Client: A tryptophan near the end of a helix stands out at this site on the Roadblock/LAMTOR2 domain-containing protein from Actinophytocola.

The target is: MSQPQDSEWPSPLPRRGSAEDGRWGGLPTARRRPSTQQIVEDALHSVSGQEANVSGMLLASTDGLVLAADTDAVHLDTVAAMAAAAASIGSQFTDQANVGEASASLFEGDSGHVAVFPVAPRVLLVVFGRKDTTMGLFNIAARNALFLLQQTINEQWALDTRQ

My starting minibinder, 74 residues long, is: EEIEEIYEKLDDEEKKLFLEMLLQFRGDEEEREEFARAAYKFIKEAREELGEDFDKEEVFRRFKRFFREFLRRR

A model of the two together, with the target as the first chain:
């Protein structure tokens, strides 16, 4: 814990601050910025709207924690845990089968599809597809959704850090 | 690797916040490691200061502004 140069790092008691941020002074009427979760959920919602064959998405950690969601699924914690397990098994499977690193786990049910993709270290994207979608069309849509999500998040962050 | 060590010291709520912060950060490996260290320290200090009032969204908003200002000084 040797970070002595960090007197500038915020303790939770921010500087008395004019231009910094009224929210830090506990002033709810001050100008607000979106939260991290809101930025990510907005990105999920935007991507879902662009892919007709995607019925919802969930971001989870490889520990099974829900990070963000845009889906009507009611058991988000259970789905996140199952996605983490699926990714772990998929990684072991591809390793034992000597086919390289796992890049996706795809599941087809009689009422829909689910895909699990690594997005970043310890972060998974779960994509849900409607039952009227073929596996081929779902796979294309799910991979497009992954690509668009990464672009959308990066664009939002770039705007936030530009001043 | 270093990010992995940091991650394992966090509790579940801290992990969620930490990953959301890293998911939004762009930079090379060195910059990402620097950001991860700053995020960890900031989360732990905020947890210590706020205790039961710990709100990951409030912590992240404070960190993002501070880190953005830090980058601007460079």
């Amino acid at each position: 814990m040797s970070q002595p140069q960090d007197s500038e790092w915020p303790s939770p008691l921010p500087r008395r601050g004019s231009a910094e941020d009224g929210r830090w002074g506990g002033l709810p009427t001050a100008r607000r910025r979106p939260s991290t979760q809101q930025i990510v959920e907005d990105a999920l919602h935007s991507v879902s709207g662009q892919e007709a064959n995607v019925s919802g998405m969930l971001l989870a950690s490889t520990d099974g924690l829900v990070l963000a969601a845009d889906t009507d699924a009611v058991h988000l914690d259970t789905v996140a845990a199952m996605a983490a397990a699926a990714a772990s098994i998929g990684s072991q499977f591809t390793d034992q089968a000597n086919v390289g690193e796992a890049s996706a786990s795809l599941f087809e049910g009689d009422s829909g599809h689910v895909a699990v993709f690594p997005v970043a270290p310890r972060v998974l994207l779960v994509v849900f597809g409607r039952k009227d979608t073929t596996m081929g069309l779902f796979n294309i849509a799910a991979r497009n959704a992954l690509f668009l999500l990464q672009q959308t998040i990066n664009e939002q962050w770039a705007l936030d850090t530009r001043q | 690797e270093e990010i992995e060590e940091i991650y394992e010291k966090l509790d579940d709520e801290e992990k969620k916040l930490f990953l959301e912060m890293l998911l939004q950060f762009r930079g090379d490996e060195e910059e990402r490691e620097e950001f991860a260290r700053a995020a960890y320290k900031f989360i732990k200090e905020a947890r210590e200061e706020l205790g039961e009032d710990f709100d990951k969204e409030e912590v992240f908003r404070r960190f993002k502004r501070f880190f953005r200002e830090f980058l601007r000084r460079r």

Consultant: That is the target's W157, which meets binder helices 2 and 4. Structures and outcomes here are all computed, with no assay behind them. Each round's swaps are compared with the incumbent, the best binder so far.

Client: So if I introduce E to Y at position 4, Q to W at 24, E to V at 45 and R to M at 65, does binding go down?

Consultant: Yes, predicted binding drops. Binder E4, in helix 1, forms a salt bridge with target R122, which tyrosine cannot do, and binder Q24 lies against target W157. The variant has no reliable pose, so the cause is uncertain.

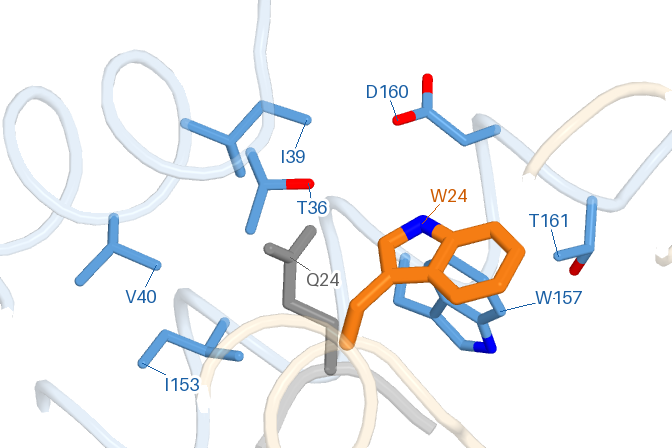
Q to W at position 24, overlaid on the earlier pose, with the old side chain gray, the new orange, and target residues including V40, I153 and W157 blue. Dashes in these pictures mark polar contacts in a single prediction; some don't hold up in repeat predictions, and the text doesn't count them.

Client: Do E to Q at position 4, F to Y at 42, R to N at 61 and R to K at 72 render the binder less effective?

Consultant: Yes, less effective in the prediction, with no dependable placement. Glutamine keeps E4's size but lacks the charge that attracts target R122. That may matter, since the other three positions start with little or no target contact.

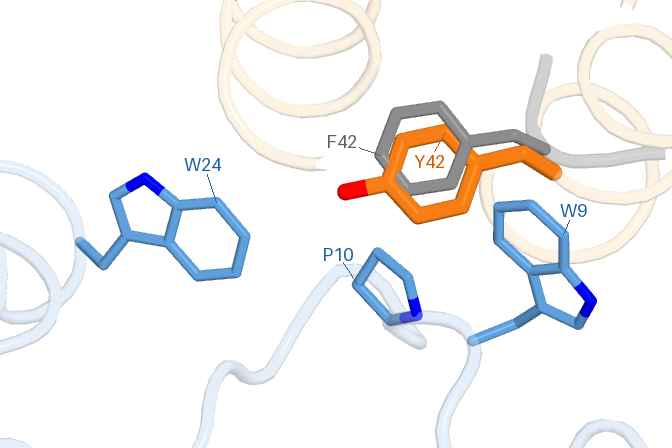
F to Y at position 42, overlaid on the earlier pose, with target W9, P10 and W24.

Client: Is it true, as my colleague thinks, that Y to H at position 7 with R to V at 72 binds more poorly?

Consultant: Yes, the prediction agrees. Binder Y7 hydrogen-bonds to target D63 and rests against it and R122, while binder R72 has no lasting contact. The shorter histidine may not reach as well, though its placement is unresolved.

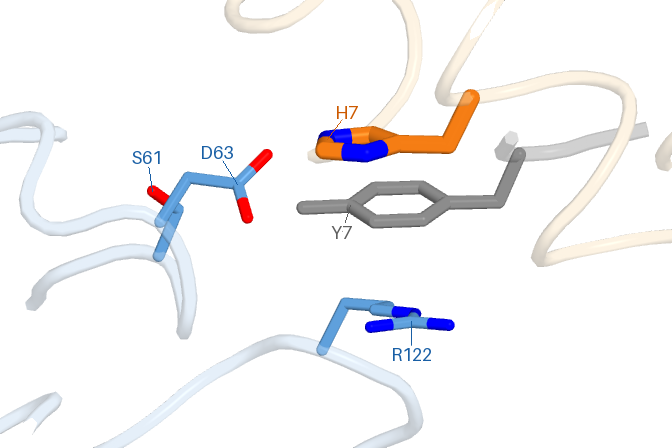
Y to H at position 7, with target S61, D63 and R122.

Client: Rate E to K at position 8 with E to N at 20: helps, hurts, or neutral?

Consultant: Hurts, as modelled. Binder E20, in helix 2, leans on target T36 and Q37, whereas binder E8 has no regular partner. Shortening position 20 or losing negative charge could be responsible, but there is no trustworthy pose to consult.

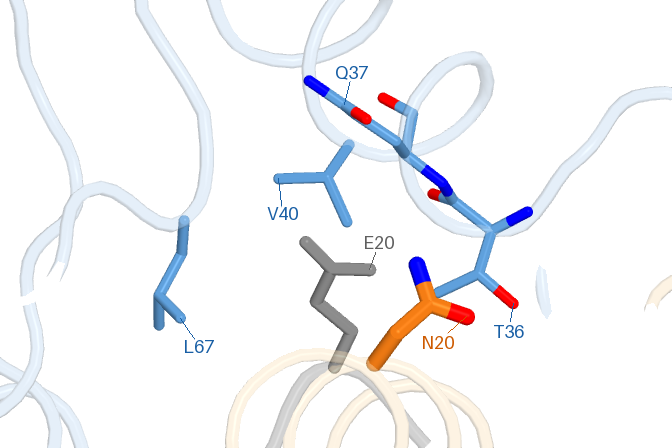
E to N at position 20, overlaid on the earlier pose, with target T36, Q37, V40 and L67.

Client: If I introduce K to Q at position 41, R to H at 61, R to Q at 62 and E to Q at 69, does binding go down?

Consultant: Yes, it is predicted to drop, and the pose becomes uncertain. Of these, only R62 in helix 4 has a firm contact, with target W24. Glutamine may suit that aromatic ring less than a long, positive side chain does.

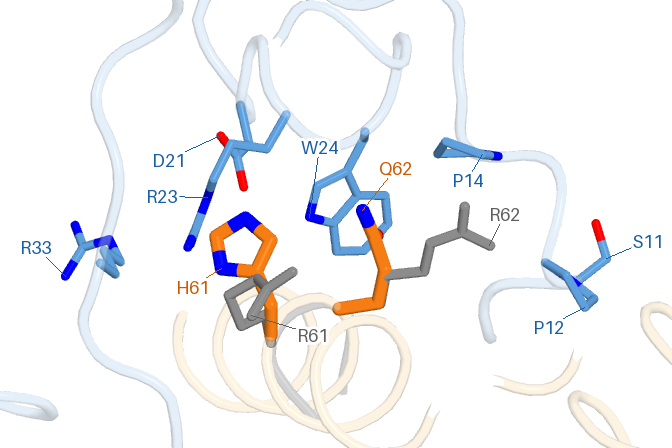
R to Q at position 62 and R to H at 61, overlaid on the earlier pose, with target R23, W24 and R33.

Client: Do E to F at position 4 and F to N at 35 make it less effective?

Consultant: Yes, computed binding weakens, again without a clear pose. The charge facing target R122 is gone once more. Binder F35 has no consistent target contact, but asparagine could destabilize helix 3. The starting design remains the incumbent.

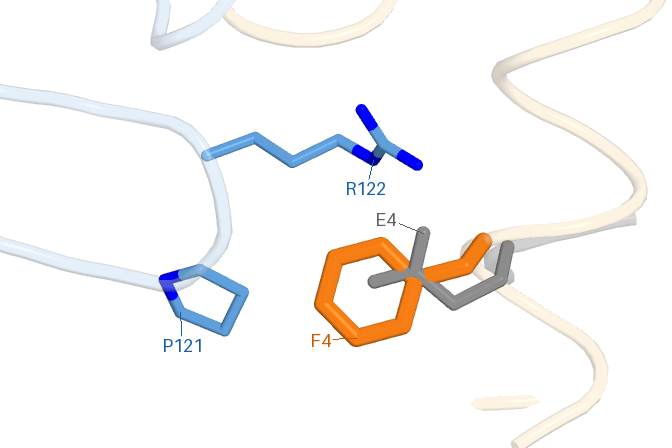
E to F at position 4, overlaid on the earlier pose, with target P121 and R122.

Client: My colleague expects poorer binding from E to D at position 4, Q to F at 24, R to K at 62 and R to E at 65. Is that so?

Consultant: No, it is predicted to bind more strongly, and becomes the incumbent. The pose shifts. Where Q24 touched target W157 and made a backbone hydrogen bond, F24 meets target T36, V40, I153 and W157, a largely hydrophobic patch that plausibly suits its ring. Binder D4 keeps the salt bridge, K62 lies against target R23 and W24, and binder E65 stays clear. No swap can be credited alone.

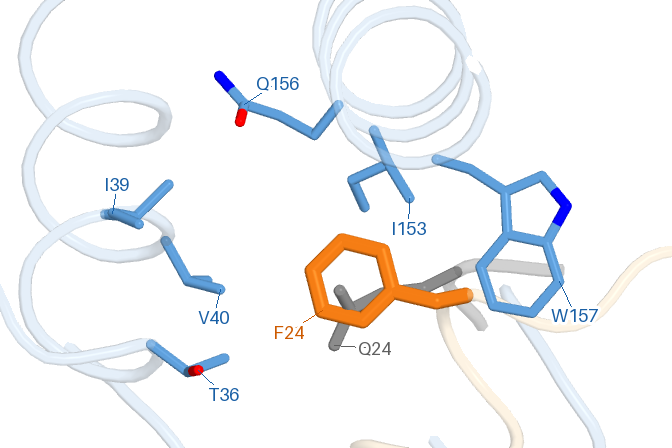
Q to F at position 24, with target T36, V40, I153 and W157.

Client: Rate E to Y at position 20, D to A at 28 and K to M at 64: helps, hurts, or neutral?

Consultant: Helps greatly in the prediction, and all three carry forward. In the previous incumbent, E20 only grazes target T36 and Q37. With the pose shifted, Y20 covers those plus V40 and L67, and hydrogen-bonds to the L67 backbone. Tyrosine offers both a nonpolar face and a polar tip, which may explain much of the gain. Meanwhile, M64 trades lysine's salt bridge with target D160 for contact with W157. The binder's loop position 28 stays out of contact.

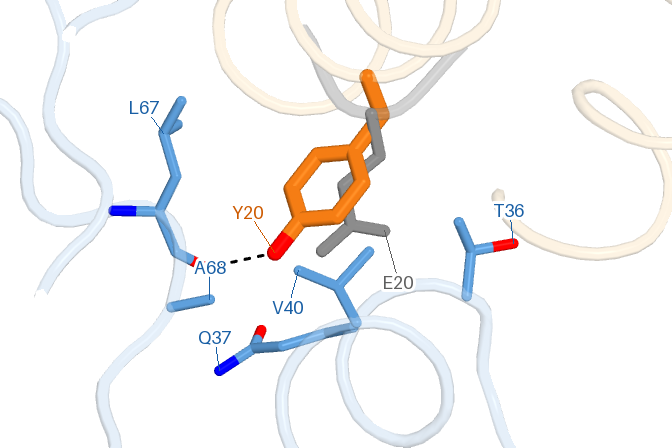
E to Y at position 20, with target T36, Q37, V40 and L67.

Client: So with D to R at position 12 and F to R at 66, does binding go down?

Consultant: No, predicted binding goes up, giving a new incumbent. R12 reaches target L65, which D12 no longer held, probably thanks to its longer chain. Position 66 moves from target P10 to L13 as the pose shifts. Binder R26 loses its packing against target N154, and binder R68 its hydrogen bond to target T161.

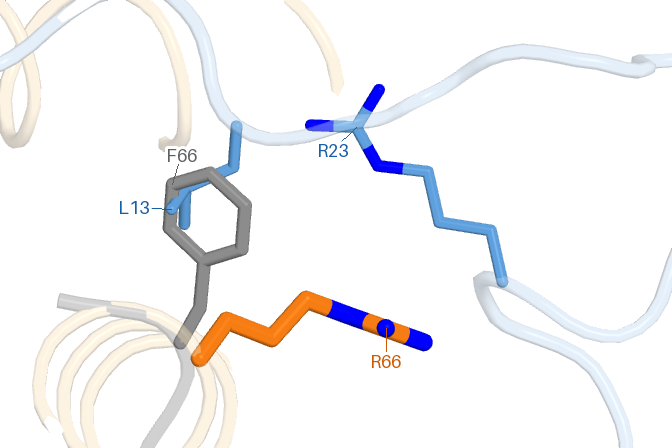
F to R at position 66, with the old binder overlaid on the new pose, beside target L13 and R23.

Client: Do G to A at position 27, R to F at 61 and F to M at 67 render it less effective?

Consultant: No, about equally effective as modelled, so the incumbent stays. F61 removes a positive charge near target R33 and adds contact with I39 and W157, but gives up a hydrogen bond to the target's P34 backbone. These effects may cancel. M67 keeps phenylalanine's contacts with target W9 and P10, and binder A27 finds no partner.

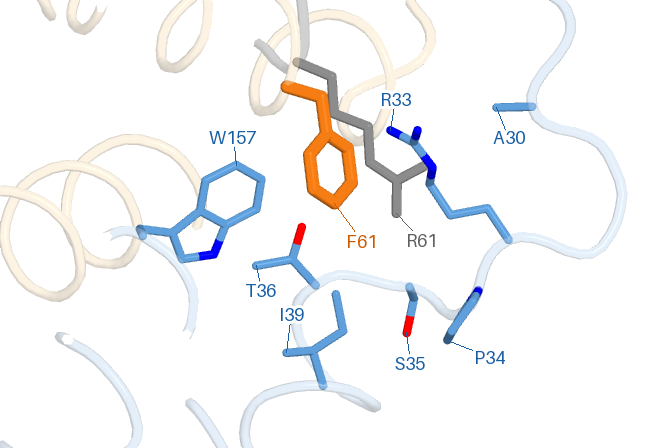
R to F at position 61, with target R33, P34, I39 and W157.

Client: Does E to D at position 8, with K to R at 41 and V to Y at 59, bind more poorly, as my colleague thinks?

Consultant: Yes, so the prediction says. D8 relieves a close approach to the like-charged target D63, R41 merely brushes target W9, and Y59 touches target W24 as valine did. But the pose shifts, and despite some new contacts, binder L19, E34 and A46 lose target R122, W9 and W24 respectively. Tyrosine's bulk is one possible cause.

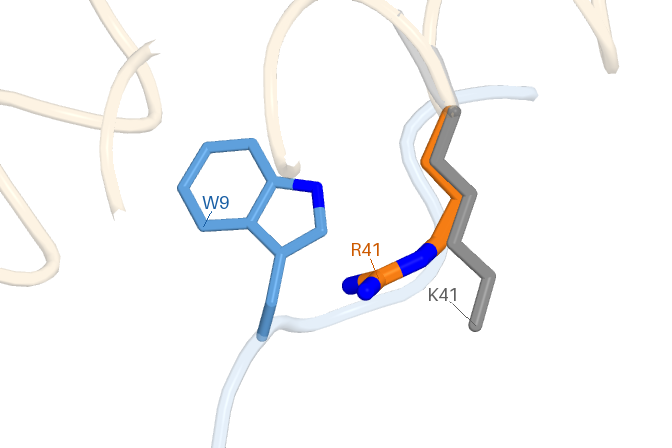
K to R at position 41, with the old binder overlaid on the new pose, beside target W9.

Client: Rate R to S at position 26 with R to F at 61: helps, hurts, or neutral?

Consultant: Neutral by prediction, so neither is kept. Serine loses the binder loop's hydrogen bond to target N154, and F61 makes the same trade as before. That bond seems dispensable, at least in this pairing.

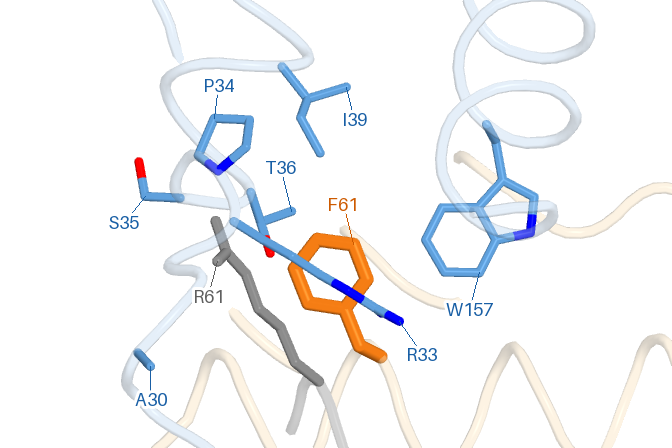
R to F at position 61, with target R33, P34, I39 and W157.

Client: If I introduce E to L at position 49 and D to E at 55, does binding go down?

Consultant: No, computed binding holds steady, and the incumbent stays. In helix 3, L49 replaces a hydrogen bond to target W24 with nonpolar contact, and tryptophan can accommodate either. Position 55 remains off the interface.

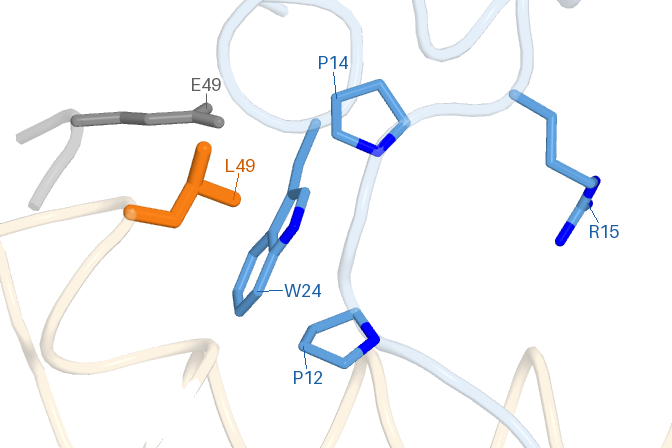
E to L at position 49, with target P12, P14 and W24.

Client: Do R to A at position 26, R to N at 32, K to E at 62 and F to M at 67 make it less effective?

Consultant: Yes, far less effective in the prediction, with no reliable pose. Earlier rounds tolerate M67 and a small residue at 26, so suspicion falls on losing R32, which rests on target P121, or on reversing the charge at 62, near target W24. The combination could also be at fault.

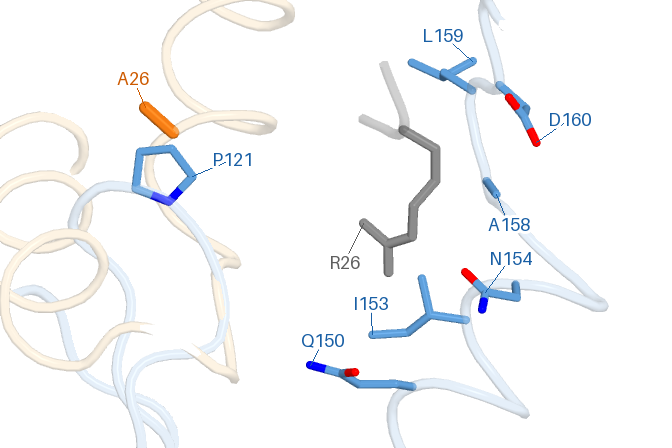
R to A at position 26, overlaid on the earlier pose, with target Q150, I153 and N154.

Client: My colleague thinks L to M at position 50 with E to D at 57 binds more poorly. Is that true?

Consultant: No, stronger binding is predicted, and both carry forward. M50 touches target W24 as leucine did, and D57 keeps glutamate's hydrogen bonds to target T36. Elsewhere, binder E58 gains a hydrogen bond to the target's G25 backbone, and binder K62 and F67 gain target W24 and W157 respectively, while a few other contacts lapse. The swapped residues' own contacts do not explain the gain.

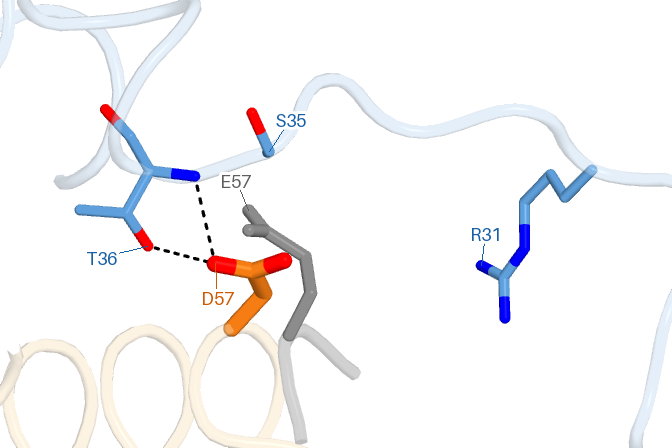
E to D at position 57, with target R31, S35 and T36.

Client: Rate L to M at position 23, R to L at 26, A to V at 46 and R to E at 61: helps, hurts, or neutral?

Consultant: Hurts, as computed, even though E61 turns repulsion from target R33 into a salt bridge. M23 keeps target V40 but exchanges V119 and I153 for L59 and V123. Binder L26 loses the hydrogen bond to target N154 while gaining a backbone one with L159, and binder V46 still touches target W24. Binder F67 also leaves target W157. The rearranged packing may outweigh the better charge pairing.

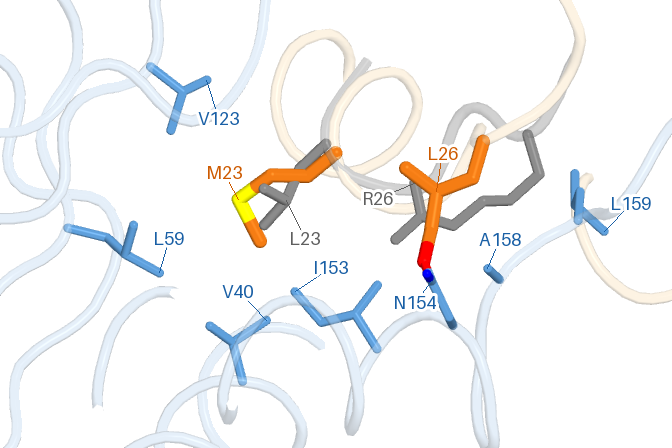
L to M at position 23 and R to L at 26, with target V40, L59, V123, I153 and N154.

Client: Which design comes out best?

Consultant: The incumbent that gained M50 and D57, predicted to bind far better than the start, with a confidently modelled interface.

Its sequence is: EEIDEIYEKLDREEKKLFLYMLLFFRGAEEEREEFARAAYKFIKEAREEMGEDFDKDEVFRKFMERFREFLRRR

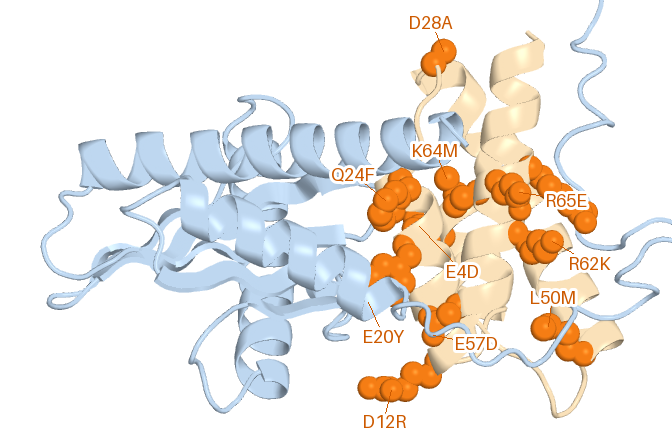
The final complex, with the target pale blue, the binder pale orange, and side chains that differ from the start as orange spheres.

Client: What does this target want from a binder?

Consultant: The predictions favor a hydrophobic face on helix 2, with L19, Y20, L23 and F24 covering the target patch around V40, L67, V123 and I153, and tyrosine adding a hydrogen bond to the target backbone. Beside it, they favor an acid at position 4 for target R122, tyrosine at 7 for target D63, and a long side chain at 12 for target L65.

On helices 3 and 4, the favored design pairs D57 with target T36 and offers nonpolar surface to the target's tryptophans: binder M64 and F67 for W157, binder F42, M50 and V59 for W24, and binder F35 and F70 for W9.

Since the swaps come in groups, the cautions are inferences. Avoid removing the charge at 4, putting histidine at 7 or asparagine at 20, adding bulk at 59, or losing the positive side chain at 62. Nor should a new salt bridge be expected to make up for disturbed packing.